# Mutating a nanobody against a fungal 4'-phosphopantetheinyl transferase

The starting design was a nanobody that rested its CDR3 loop against a 4'-phosphopantetheinyl transferase from Agaricomycetes. The target sequence may represent only one domain of the enzyme.

Target: MIHGLGTDIVRLSRIVGIVERRGIDSFAKKILSTEELPHFQATPHTKALRVRFLAVRWAVKEAAYKALYPTLKPTWGDLTFYPLHALHTGSKPQLVLRTEDAGEFGELHSSVSHDGDYVLASVIATKKPS

Starting nanobody: QVQLQESGGGLVQPGGSLRLSCAASGSISNVLGMGWYRQTPGNQRELVATITRDGSTNYADSLKGRFTISRENAENTVYLQMNSLKPEDTAIYYCKYAILIRINFLRDYWGQGTQVTVSS

Structure prediction before any mutation:
């Protein structure tokens, strides 16, 4: 049974703007979890790939928040979106929430799509089995 | 229910070494990561080192080279080798395990802490 649904759409150019204003490392530290940040920092990538990595995590975490609110109110750092490596395209994504109590939620199902300048993320939160 | 038990702390002279260990009691599976943190009075708990299931490690910048984290997969045991200890390393050291409690949900479990004191 679906207990929550969230969607978010973001333009890559919006993320570029944030990165230019704040610096890419400062922005990454704000939105990435402790699991995500070392992978982002250690792997040499083009600016375009780094921006996409951030945009995907922005969109999926916004969608996750909407799917879980108001029962849970995760912060950016509470959420990790796998796979962490940019080269694992096509793998089924896994969204993991760090929390002391998952409440009545069973599973989180996420999907991300992008076309041109846009990234779309959807998150479904299911009810815990009885 | 997961309970963590640290060992290996104590009093040591500057330049000395200690090896901390942390083992879980109870039923334990789906451990995604393990780590060590430390805390001095009046301060927030700070990262020392983490290690993931796949063996990737991360260290606080100031401690790299002196401290080494490792794990024993069969027992879900994590170790912290501390070399060249300095008085500023004096703290309570806590282990932390990050465990999946549901398919998409991760919970942190903390040990009780072990005192490390570095003094002349």

Residues are numbered sequentially along each chain, not by an antibody scheme. All structures and binding effects described here were computed, and only experiments could confirm them.

Binder I103, N104 and L106 made backbone hydrogen bonds along target Q94 to T99, while binder F105 lay against target L97, A102, F105 and L108. Binder R107 and D108 formed salt bridges with target E100 and R98, respectively, and binder K96 sat near the like-charged target R98. Each round mutated the nanobody and compared it with the reference, the best design up to that point.

## Round 1: L106N

L106N, in CDR3, was predicted to be harmless, and the reference stayed unchanged. Like leucine, asparagine lay against target V96 and R98 and kept the main-chain hydrogen bonds to L97 and T99. It added a bond to the backbone of target R98, which may have offset the loss of hydrophobic surface.

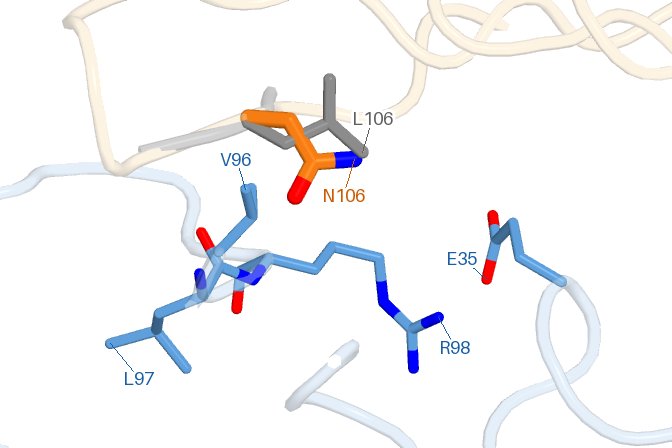
L106N beside target E35, V96, L97 and R98, with the old side chain gray, the new one orange and target residues blue. Dashes in these pictures mark polar contacts in a single prediction; a bond that most other predictions lack is treated as absent in the text.

## Round 2: R107K

R107K, in CDR3, came out level in the prediction and was not adopted. Arginine had formed a salt bridge with target E100, whereas lysine only grazed T99 and E100. Keeping a positive charge near this acidic loop may have been enough.

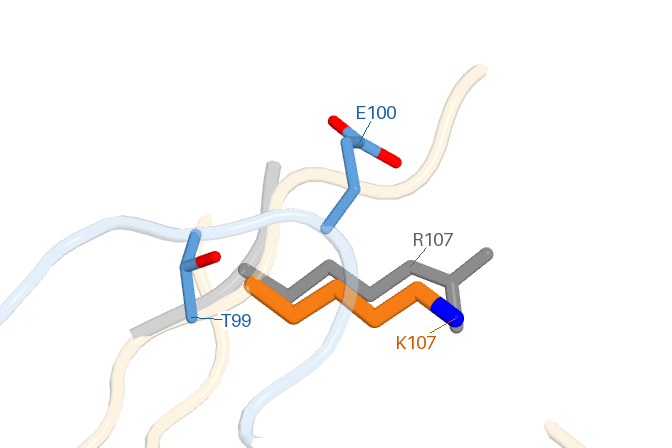
R107K with target T99 and E100.

## Round 3: N104D

N104D, in CDR3, was predicted to destabilize the complex and was dropped. Asparagine had hydrogen-bonded to the backbone of target L95 and L108, and the variant could not be placed reliably. Aspartate has a similar shape but lacks the amide's hydrogen-bond donor, and it would probably bring a negative charge close to target E107.

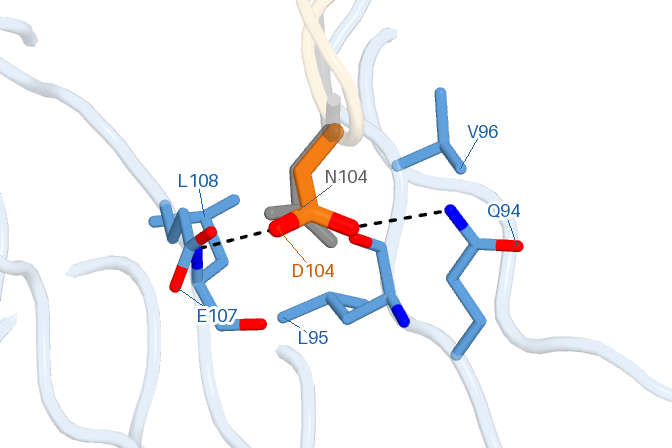
N104D with target Q94, L95, V96, E107 and L108.

## Round 4: R102F

With R102F, in CDR3, the nanobody was predicted to bind more weakly, so arginine stayed. It had only brushed target A102, F105, G106 and K128, yet the variant had no dependable binding pose. Such light contacts did not explain the loss.

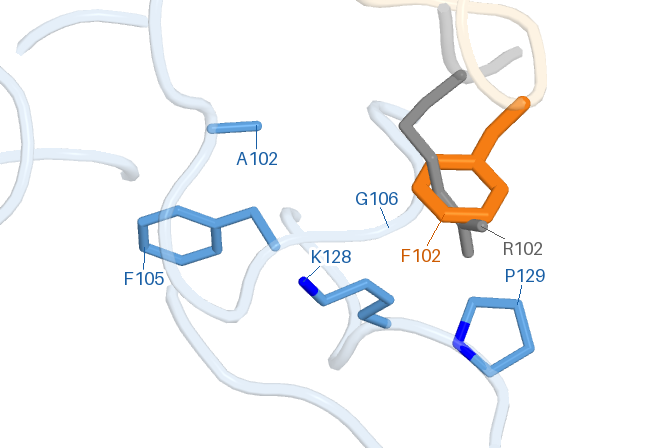
R102F near target A102, F105, G106, K128 and P129.

## Round 5: L100K

L100K, in CDR3, made no appreciable difference to the prediction and was not kept. Leucine had skimmed target V96, while lysine found no lasting partner, and binder I103 lost its bond to the backbone of target Q94. Neither contact appeared essential.

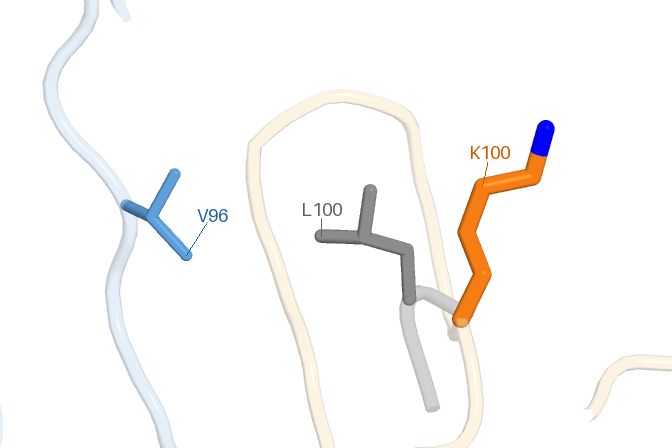
L100K next to target V96.

## Round 6: F105K

F105K, in CDR3, was predicted to be very harmful and was discarded. The phenyl ring had nestled among target L97, A102, F105 and L108, and with lysine no convincing pose emerged. This hydrophobic patch presumably could not compensate for burying a charge.

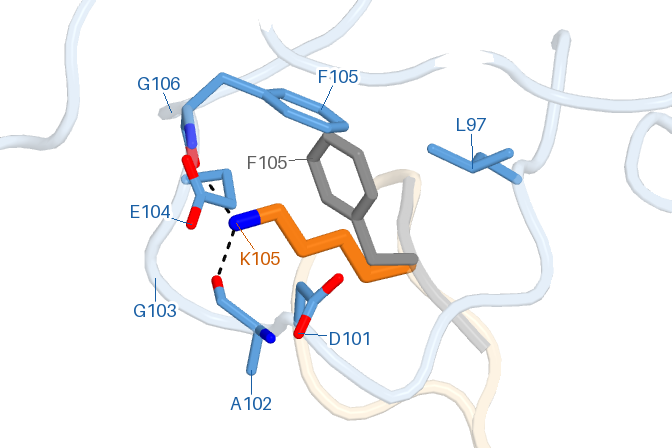
F105K with target L97 and D101 through G106.

## Round 7: N104S/F105G

The CDR3 pair N104S/F105G came out far behind in the prediction and was rejected. The variant's position on the target was uncertain. Serine was probably too short to reproduce the asparagine's hydrogen bonds, and glycine left nothing to cover the hydrophobic patch, but their effects could not be separated.

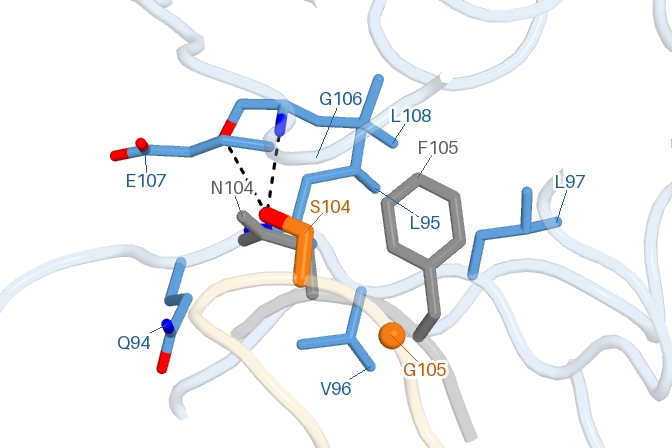
N104S/F105G with target Q94 through L97 and G106 through L108.

## Round 8: R53I/L106M

R53I in CDR2 and L106M in CDR3 were together predicted to stabilize the complex, and this variant became the reference. Position 53 had no persistent target contact before or after. Methionine preserved the leucine's interactions and also reached target E35, plausibly through its longer, flexible side chain.

Elsewhere, binder T52 met target P38, binder D54 hydrogen-bonded to target H85, and framework D61 formed a salt bridge with target K29. Binder I103 lost its bond to target Q94. The gain may have reflected this broader footprint, and neither mutation could be credited alone.

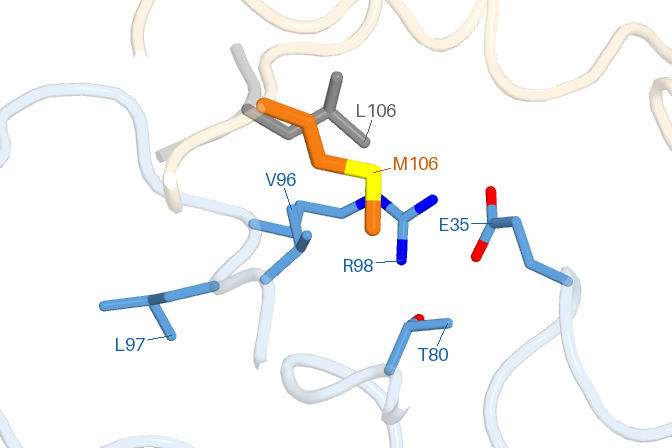
L106M with target E35, T80, V96, L97 and R98.

## Round 9: L32I/I103E

Combining L32I in CDR1 with I103E in CDR3 was predicted to weaken binding, and neither was kept. Position 32 remained peripheral, just reaching target Y82. Binder I103 had rested on target E107, so glutamate placed like charges together. Repulsion was a plausible cause, though not an isolated one, and the contacts with target P38 and K29 made by binder T52 and D61 also disappeared.

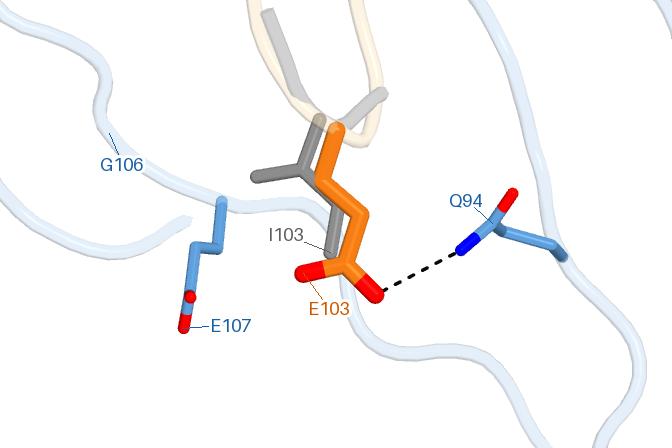
I103E with target Q94, G106 and E107.

## Round 10: N104M/R107D

N104M/R107D, both in CDR3, was predicted to destabilize the complex severely and was set aside. No reliable pose was found. Methionine could not replace the amide's hydrogen bonds, and aspartate would face target E100 with a like charge, so either could have contributed.

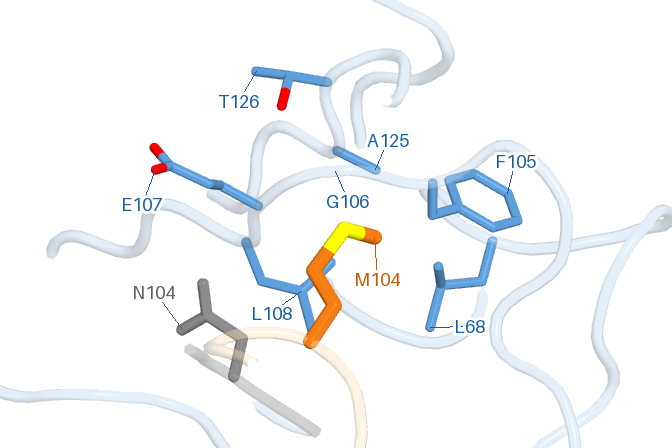
N104M, with the variant laid onto the earlier design's pose, among target L68, F105 through L108, A125 and T126.

## Round 11: D108K

The CDR3 mutation D108K was predicted to make binding much weaker, and aspartate was retained. It had lain against target R98 in a salt bridge, and the variant could not be positioned with confidence. Reversing the charge probably turned that attraction into repulsion.

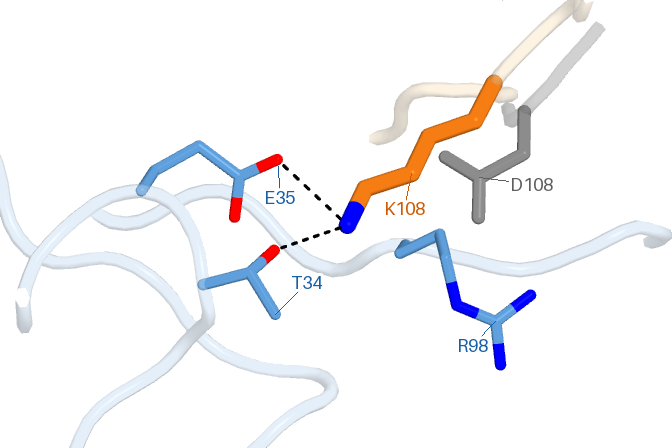
D108K with target T34, E35 and R98.

## Round 12: L32M/N104I

L32M in CDR1 with N104I in CDR3 fell far behind in the prediction and was not carried forward. The binding pose was again unresolved. Binder L32 had made only glancing contacts, so losing the asparagine's bonds to the target backbone was the likelier cause, consistent with the earlier variants at 104.

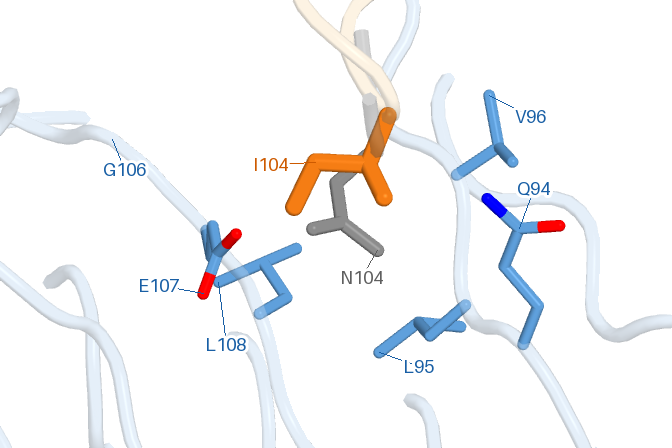
N104I with target Q94 through V96 and G106 through L108.

## Round 13: R107Y

R107Y, in CDR3, was predicted to be harmful, leaving the reference in place. Tyrosine lay against target T99 and E100 and bonded to the backbone of A102, but gave up the arginine's salt bridge and hydrogen bond to E100. Binder I103 regained its bond to target Q94, while binder T52 and D61 lost their partners. Given that lysine had been tolerated, positive charge seemed to matter here.

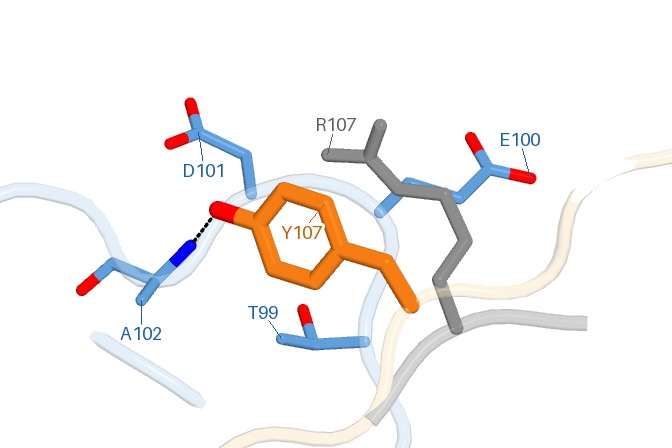
R107Y with target T99, E100, D101 and A102.

## Round 14: S56F

S56F, in CDR2, was predicted to bind more tightly and became the reference. Serine had touched only target P38, whereas phenylalanine spread over P38, H39 and A42. The ring probably buried helix surface that the small hydroxyl side chain could not cover.

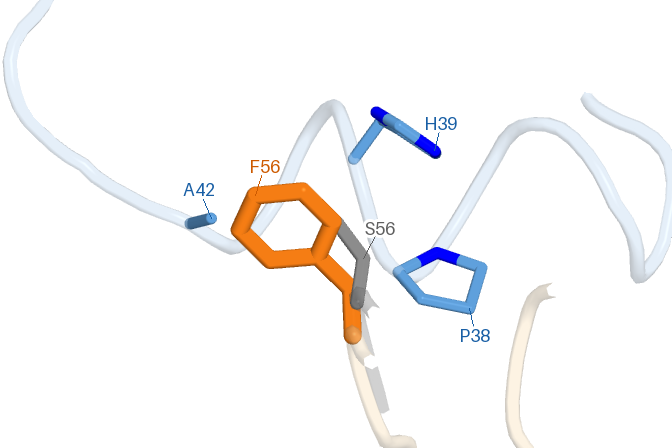
S56F with target P38, H39 and A42.

## Round 15: N58Y

N58Y, also in CDR2, came out ahead in the prediction and was adopted. Asparagine had contacted target P38, and tyrosine extended this to L37 and Q41 on the same helix. In CDR3, binder K96 gained a hydrogen bond to target T34 and a salt bridge with E35, although binder D108 also came near that glutamate. Wider helix coverage and the new polar contacts may both have helped.

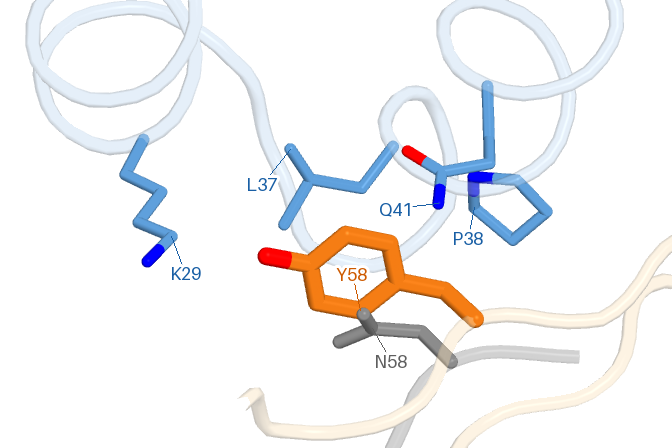
N58Y with target K29, L37, P38 and Q41.

## Round 16: D54G/L100N

D54G in CDR2 with L100N in CDR3 was predicted to destabilize the complex, and both were dropped. Binder D54 had by then been hydrogen-bonding to target H39. Glycine lost this contact, though binder T52 formed its own bond to H39, and asparagine at 100 touched target V96 more lightly than leucine had. The earlier tolerance of L100K pointed tentatively to D54G, although that test had used a different reference.

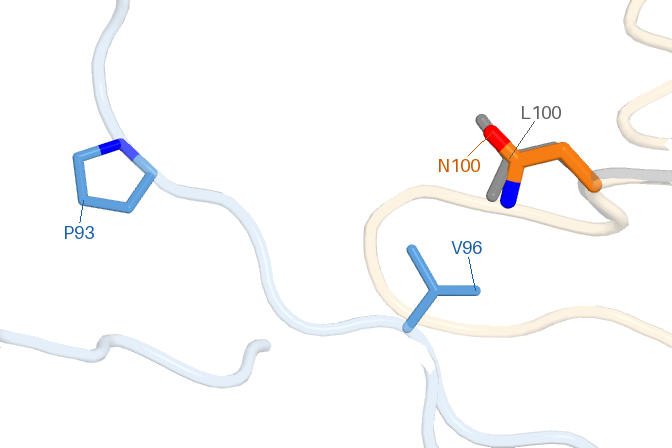
L100N with target P93 and V96.

## Round 17: L32A/R107K

L32A in CDR1 with R107K in CDR3 was predicted to be harmless but brought no gain, so the reference stood. Alanine, like leucine, only fringed the target, in this case at E35, Y82 and L87. Lysine lost the arginine's bond to the backbone of target E100 but kept the salt bridge, again suggesting that either basic residue could serve.

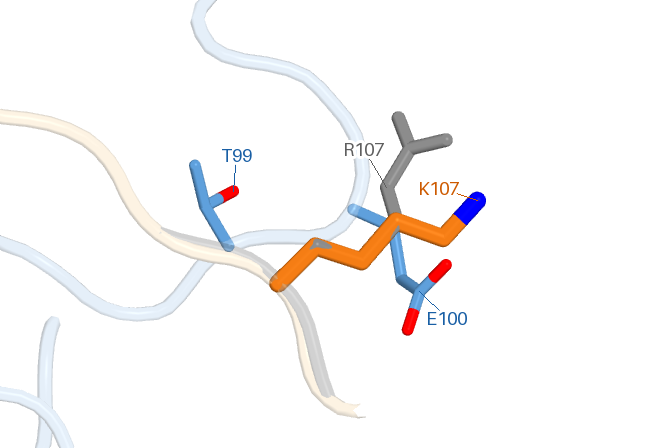
R107K with target T99 and E100.

## The resulting design: R53I/S56F/N58Y/L106M

The best design came from round 15. It was predicted to bind much more tightly than the starting nanobody, with a confidently modelled interface.

Final nanobody: QVQLQESGGGLVQPGGSLRLSCAASGSISNVLGMGWYRQTPGNQRELVATITIDGFTYYADSLKGRFTISRENAENTVYLQMNSLKPEDTAIYYCKYAILIRINFMRDYWGQGTQVTVSS

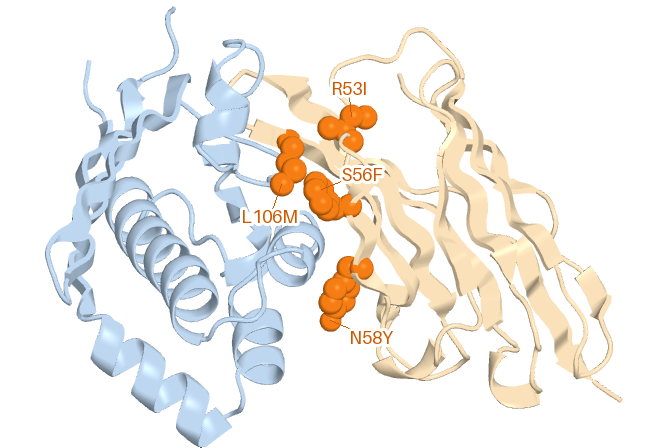
The whole final complex, with the target pale blue, the binder pale orange and side chains that differ from the start as orange spheres.

## What the target wanted from a binder

The predictions favored a CDR3 whose backbone paired with target L97 and T99. Its side chains needed to supply an amide at 104 for the backbone of target L95 and L108, a phenyl ring at 105 for the hydrophobic patch, a basic residue at 107 for target E100 and an acidic one at 108 for target R98. Binder positions 32, 100 and 106 appeared more permissive, with methionine at 106 belonging to an improved pair.

Predicted gains came from aromatic residues at binder 56 and 58, covering the target helix from L37 to A42. Binder D54, D61 and K96 added polar contacts with target H39, K29 and E35, respectively. The predictions argued against replacing binder N104 or F105, putting phenylalanine at 102, removing the positive charge at 107, reversing the charge at 108 and, less certainly, placing an acid beside target E107.